The target was the DUF4364 domain-containing protein from Anaerosphaera.

Target sequence: MDLNKLELAQSKLLLLYIVKGADNLFNDEKLTKFVLELDLLNFFYFKQYTEELIESNFLCLDSNDNYHITTDGLNTLDMFLDKLPKDILEHINTNLNECKRDIISKKSIVSEYYRDDFNRFYVNLAIKEALVDIFNLHLEVPTEDYAQMITKSFEEEPDEFYFKIIKIFDV

Starting binder sequence: NAFRDEMLRLIERELPSPALRAEARAYLDARMRLYAPNPDDLTPESKAVTREWLEEQIERLRRRAQ

In silico complex, binder last:
């Protein structure tokens, strides 16, 4: 059996399968990490095949740079799905489910400050959980030192900061 | 594209039904696009694999029609 020819088509079909199963949660960084950590392709072939799949209109990127499988990609995957090794597909599914669970449950902390054109300092403090903003604060502060202190403190213990804010409103 | 034309002639010769021919053409076009975005960039090896695979699909389609 000529493994190189089957490996190319197989590799592209496996990429389509991964993007489909990721349910639009994978940007380029996440897809790259997933593929490389499963040792499915080296980085060079991964980039080449992904670019070819986009050029063939089997994949596309949305406005958030997340990968989507197209209708043509879905139809092509369905045509050839029975030719893919079932044990590899099960391995992919298990790792996809774990990765998706981690993305959905992961807290994302924003703790930054900036200076405007009038030398006023502002802080942006946010907590996102399960892709939902649960805390978002934009506040002018008196000095850069104060901005640095607030953003450092928030990044170290964001939940404590949030609970203190909630307690202020406890009436 | 000379390879695609050759494969289309094979489909016409081996499948009598217009519906089966249309299905086989869809399989051919999807397979070729999978190997290369531009059909002129297909290698001799990818052409050989595609021909062998298409012949298997044609046989499957013939059995389904019986």
């Amino acid at each position: 059996m000529d493994l190189n020819k089957l490996e190319l088509a197989q590799s592209k079909l496996l990429l389509l399968y991964i993007v489909k199963g990721a349910d639009n949660l994978f940007n380029d960084e996440k897809l790259t990490k997933f593929v490389l950590e499963l040792d499915l392709l080296n980085f060079f072939y991964f980039k080449q095949y992904t670019e070819e799949l986009i050029e063939s209109n089997f994949l596309c990127l949305d406005s958030n740079d997340n990968y989507h499988i197209t209708t043509d990609g879905l139809n092509t995957l369905d045509m050839f799905l029975d030719k893919l090794p079932k044990d590899i597909l099960e391995h992919i599914n298990t790792n996809l489910n774990e990765c998706k669970r981690d993305i959905i449950s992961k807290k994302s902390i924003v703790s930054e400050y900036y200076r405007d054109d009038f030398n006023r300092f502002y802080v942006n403090l946010a907590i996102k959980e399960a892709l939902v903003d649960i805390f978002n604060l934009h506040l002018e502060v008196p000095t850069e030192d104060y901005a640095q202190m607030i953003t450092k403190s928030f990044e170290e213990e964001p939940d404590e900061f949030y609970f203190k804010i909630i307690k202020i409103f406890d009436v | 594209n000379a390879f695609r034309d050759e494969m289309l002639r094979l489909i016409e010769r081996e499948l009598p039904s217009p519906a089966l021919r249309a299905e086989a053409r869809a399989y051919l076009d999807a397979r070729m696009r999978l190997y290369a975005p531009n059909p002129d960039d297909l290698t001799p090896e990818s052409k050989a694999v595609t021909r062998e695979w298409l012949e298997e699909q044609i046989e499957r389609l013939r059995r389904r029609a019986q």

All structures and binding outcomes below were computed, and none was measured.

## R33K and E45D

Binder R33, in helix 2, hydrogen-bonded with target S56, lay against F58 and formed a salt bridge with D72. Binder E45, in helix 3, made no lasting contact. The R33K/E45D variant was expected to be a stronger binder and became the template. K33 kept arginine's interactions and also packed against S56, while D45 remained unengaged. Lysine may have fitted more closely, but neither mutation was tested alone.

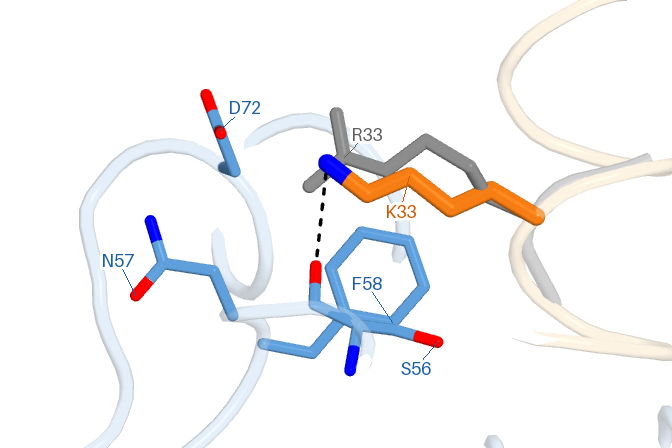
R33K near S56, F58 and D72, with the old side chain gray, the new one orange and target residues blue. Throughout, dashed lines are the polar contacts of just the one model drawn; the text goes by what most predictions agree on, which may be fewer bonds.

## Y35W

Binder Y35, in helix 2, hydrogen-bonded to target E7 and rested on E7, L8 and A9. Y35W was expected to reduce affinity sharply. The variant could not be placed reliably on the target, perhaps because the larger indole did not fit.

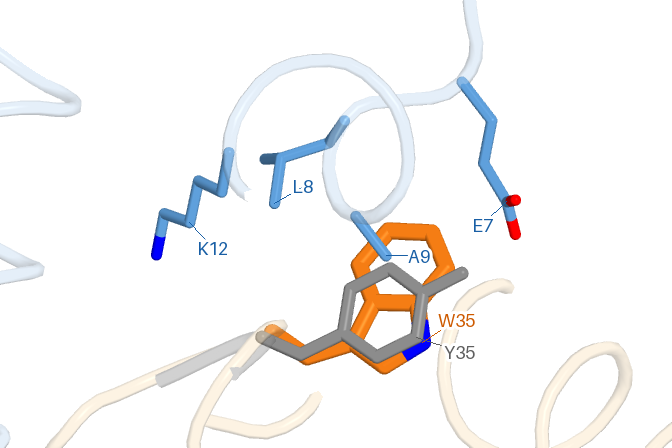
Y35W with target E7, L8, A9 and K12.

## K33Q

K33Q replaced the binder lysine that contacted target S56, F58 and D72. The mutation was computed to be highly unfavorable. No dependable binding geometry emerged, possibly because neutral glutamine could not pair with D72 as lysine had.

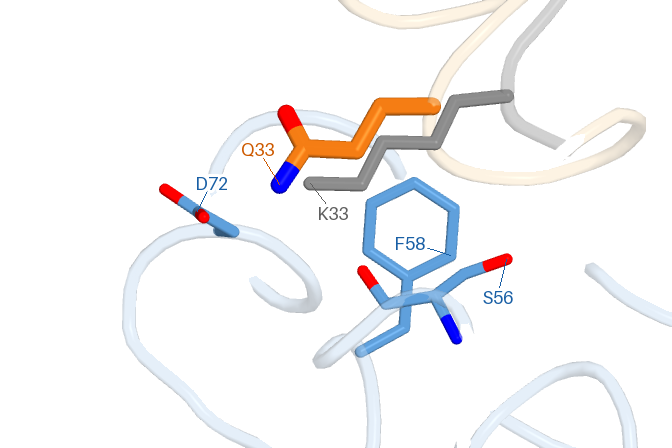
K33Q beside target S56, F58 and D72.

## K33G

K33G removed the side chain that lay along target S56 and F58 and reached D72. This variant was expected to be a much weaker binder. Its placement was uncertain. Glycine offered neither charge nor a packing surface and may also have loosened helix 2.

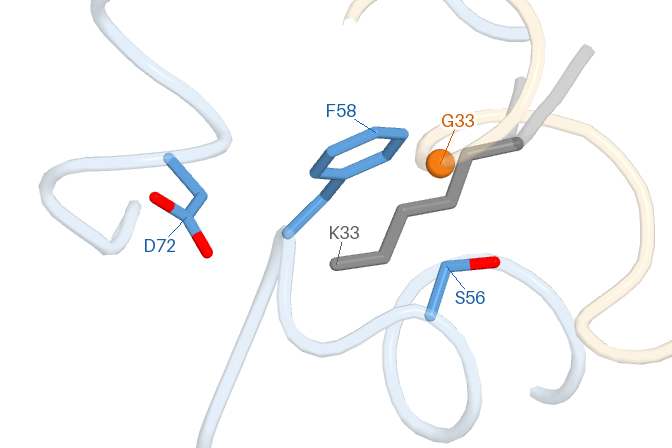
K33G with target S56, F58 and D72.

## R31A

Binder R31, in helix 2, rested against target F80. R31A was expected to enhance affinity greatly and was carried into the template. A31 only grazed F80, and binder A30 lost its packing there, but binder L34 gained contact with F80 and binder W53 with target M79. Removing a long, charged side chain probably let these hydrophobic residues settle against the target.

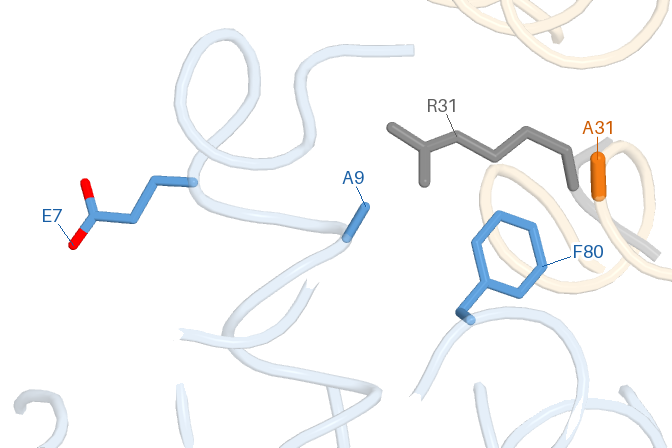
R31A with target E7, A9 and F80.

## K33E

K33E reversed the charge of the binder residue that touched target S56 and F58 and paired with D72. The substitution was computed to be strongly unfavorable. The model found no convincing complex, consistent with repulsion between glutamate and D72.

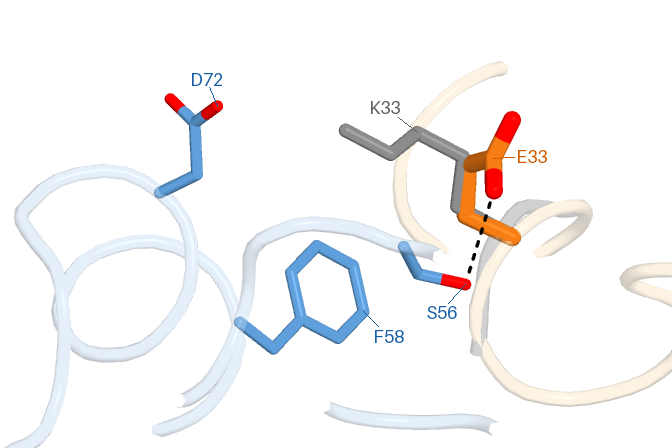
K33E near target S56, F58 and D72.

## L34Q and E52D

Binder L34, in helix 2, nestled among target K12, L13, F58 and F80, with a backbone hydrogen bond to K12. Binder E52, in helix 3, had no persistent partner on the target. Together, L34Q and E52D were expected to reduce affinity severely. The bound orientation became uncertain. A polar amide in a largely hydrophobic site was a plausible cause, although the two mutations were not separated.

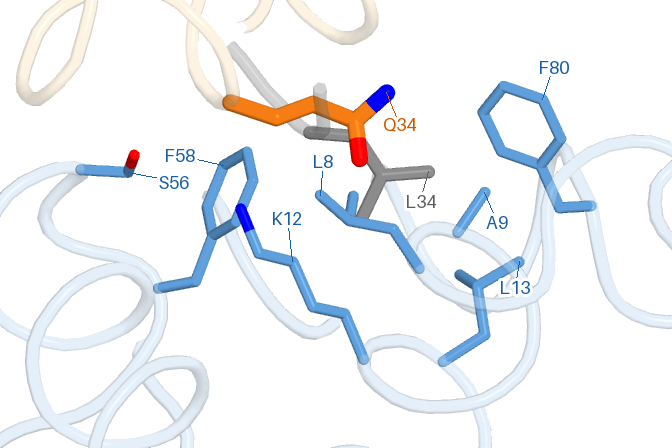
L34Q among target K12, L13, F58 and F80.

## K33L

K33L put a branched hydrocarbon where binder K33 had met target S56, F58 and D72. A far weaker binder was expected. No reliable docking resulted, suggesting that nonpolar bulk was not enough. Of the residues tried here, only positively charged arginine and lysine supported a well-defined complex.

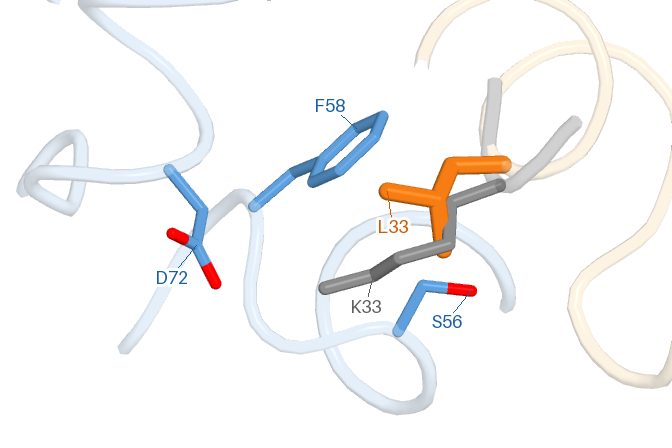
K33L alongside target S56, F58 and D72.

## L34E

L34E changed only the binder leucine surrounded by target K12, L13, F58 and F80. It was computed to be very unfavorable. The binder again lacked a credible position, probably because burying a carboxylate among nonpolar groups cost more than nearby K12 could repay.

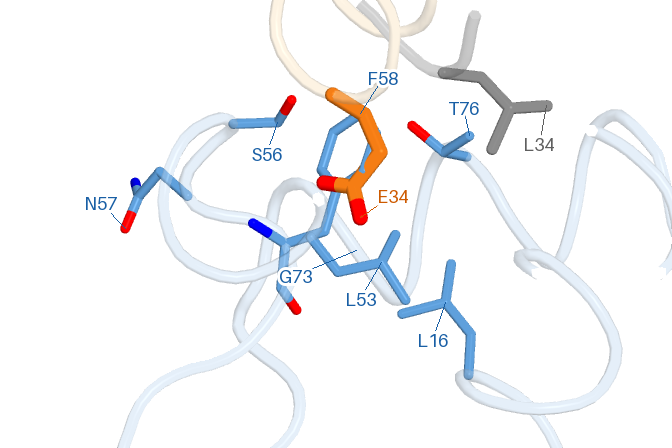
L34E with target L16, L53, F58 and T76.

## A26G and E56A

Binder A26, in helix 2, lightly touched target M79, and binder E56, in helix 3, formed a salt bridge with target K83. The A26G/E56A variant was expected to be a weaker binder. G26 still brushed M79, but A56 made no stable contact. The lost salt bridge, a helix destabilized by glycine, or both could have been responsible.

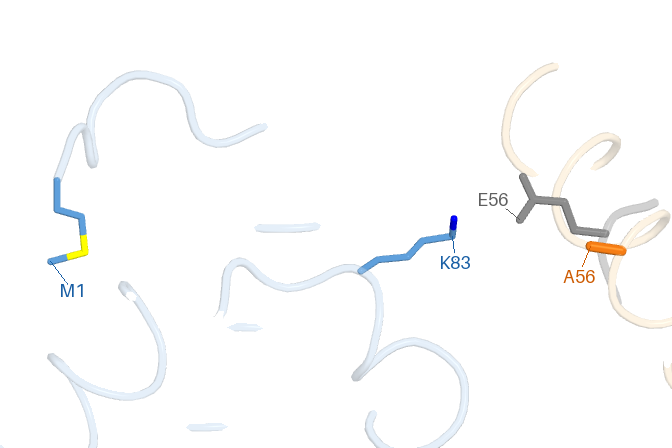
E56A with target M1 and K83.

## D45W

Binder D45, in helix 3, had no consistent target contact in this template. D45W was expected to reduce affinity substantially. No trustworthy complex was obtained, which the earlier contacts did not explain. Tryptophan may have crowded the target or removed an acid that stabilized the start of the binder helix.

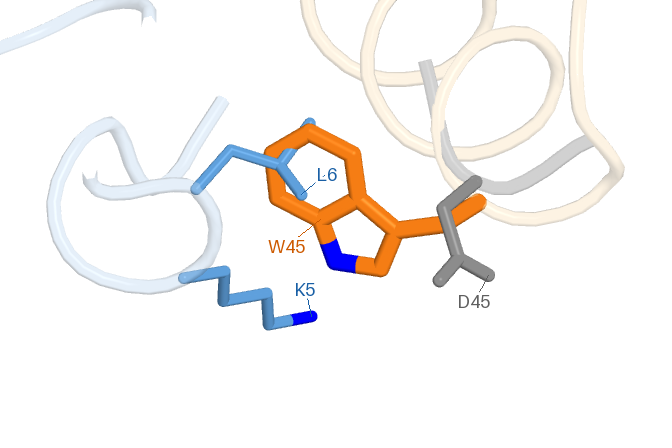
D45W near target K5 and L6.

## T50L

Binder T50, also in helix 3, did not regularly touch the target. T50L was computed to be unfavorable. L50 made no lasting contact either, but binder W53 lost its packing on target M79 while binder L34 gained target T76. The effect was probably indirect, through a small adjustment of the helices.

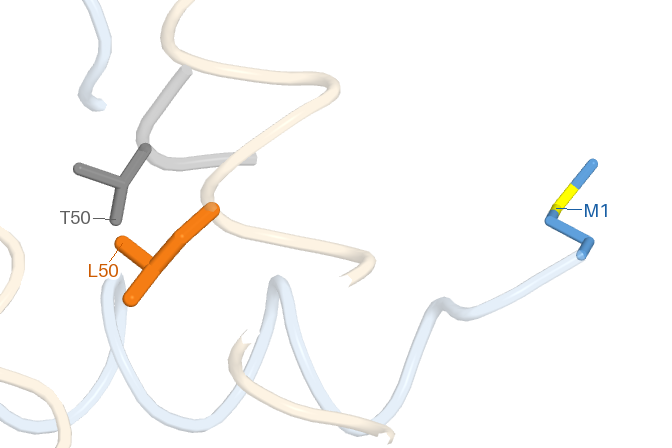
T50L with target M1.

## Y27L

Binder Y27, in helix 2, lay against target M79. With Y27L, a weaker binder was expected. Leucine still reached M79, but binder W53 no longer did. The aromatic ring may have complemented methionine better or helped to position W53.

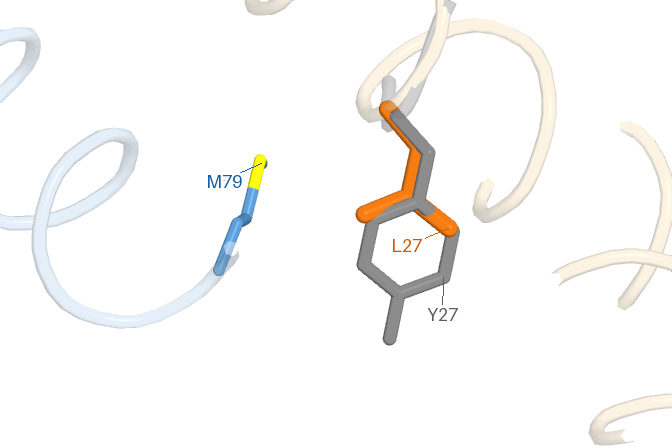
Y27L beside target M79.

## Y35L

In this template, binder Y35 packed only against target A9. Y35L was expected to enhance affinity, and the variant became the template. L35 contacted both L8 and A9 and made a backbone hydrogen bond to K12. Binder Y27, A30 and A31 gained packing on target F80, while the binder-to-target contacts A30–T76, L34–F80 and W53–M79 were lost. Compact leucine seemed to suit this surface better than tyrosine or the still larger tryptophan, allowing helix 2 to reseat.

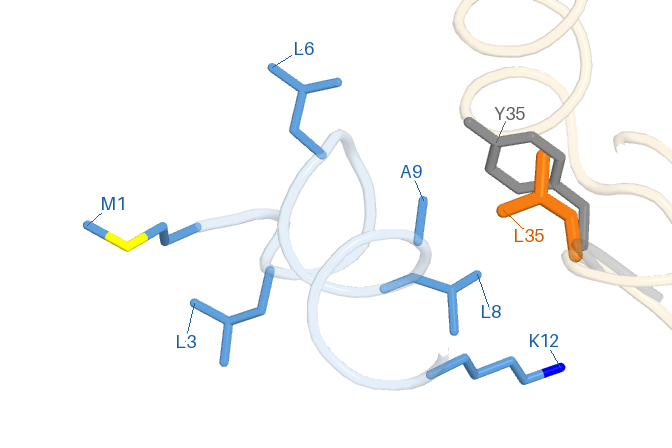
Y35L with target L6, L8, A9 and K12.

## V49R

Binder V49, in helix 3, packed against target K5 and L6. V49R was expected to leave affinity essentially unchanged, and valine was retained. R49 exchanged that packing for a salt bridge with target E7, and the gain and loss apparently balanced.

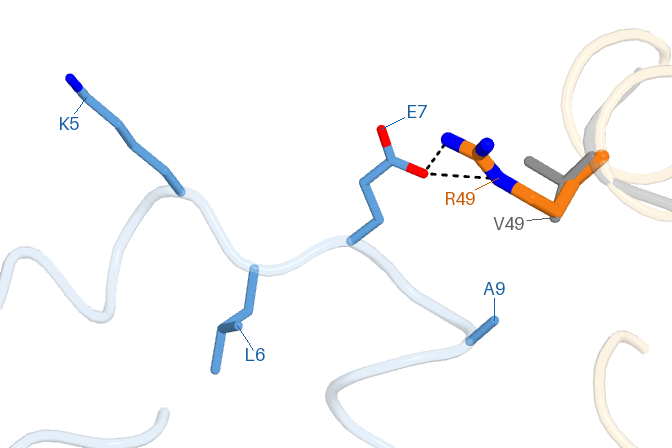
V49R with target K5, L6, E7 and A9.

## A36P

Binder A36, in the loop after helix 2, made glancing contact with target K12 and S56. A36P was computed to be markedly unfavorable. The binder shifted on the target, leaving P36 just grazing L8. Binder Y27, A30 and A31 lost their packing on F80, although A30 regained T76 and L34 regained F80. A rigid proline immediately before binder P37 may have distorted the end of the helix.

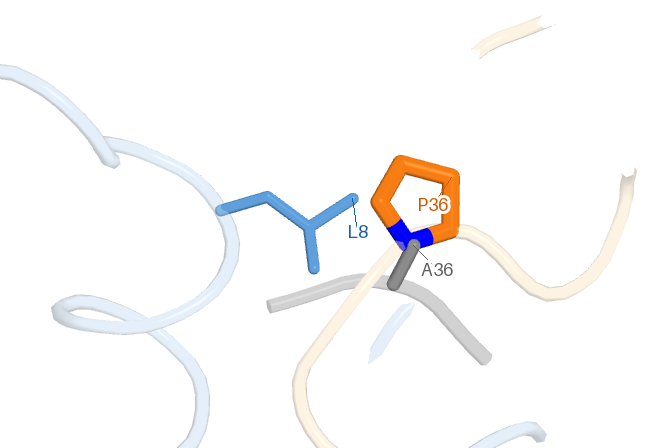
A36P with target L8.

## Final design and target preferences

The best design carried R31A, R33K, Y35L and E45D. It was expected to be a much stronger binder than the starting design, and its interface was modelled with confidence.

Final binder sequence: NAFRDEMLRLIERELPSPALRAEARAYLDAAMKLLAPNPDDLTPDSKAVTREWLEEQIERLRRRAQ

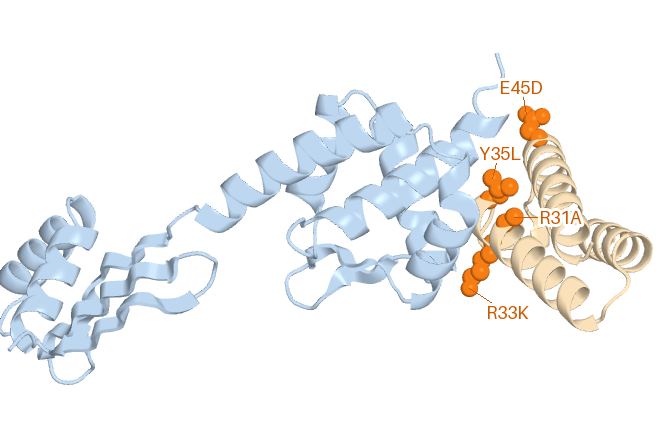
The final complex, with the target pale blue, the binder pale orange and side chains that differ from the start as orange spheres.

The predictions favored an interface centered on binder helix 2. Position 27 preferred tyrosine to leucine against target M79, and position 31 preferred small alanine to arginine beside F80. Position 33 called for a long, positively charged side chain along target S56 and F58 and near D72, although that salt bridge was not seen in the final model. Leucine suited position 34, against target K12, L13, F58 and T76, and position 35, against L8 and A9.

In helix 3, binder W53 packed on target L6, A9, F80 and K83 but was never varied. Binder E56 paired with K83 and appeared worth keeping, although it was changed only alongside A26G. Position 49 accepted either valine packing or an arginine salt bridge.

The predictions argued against neutral or acidic residues at binder position 33, polar or charged residues at 34, tryptophan at 35 or 45, proline at 36 and leucine at 50.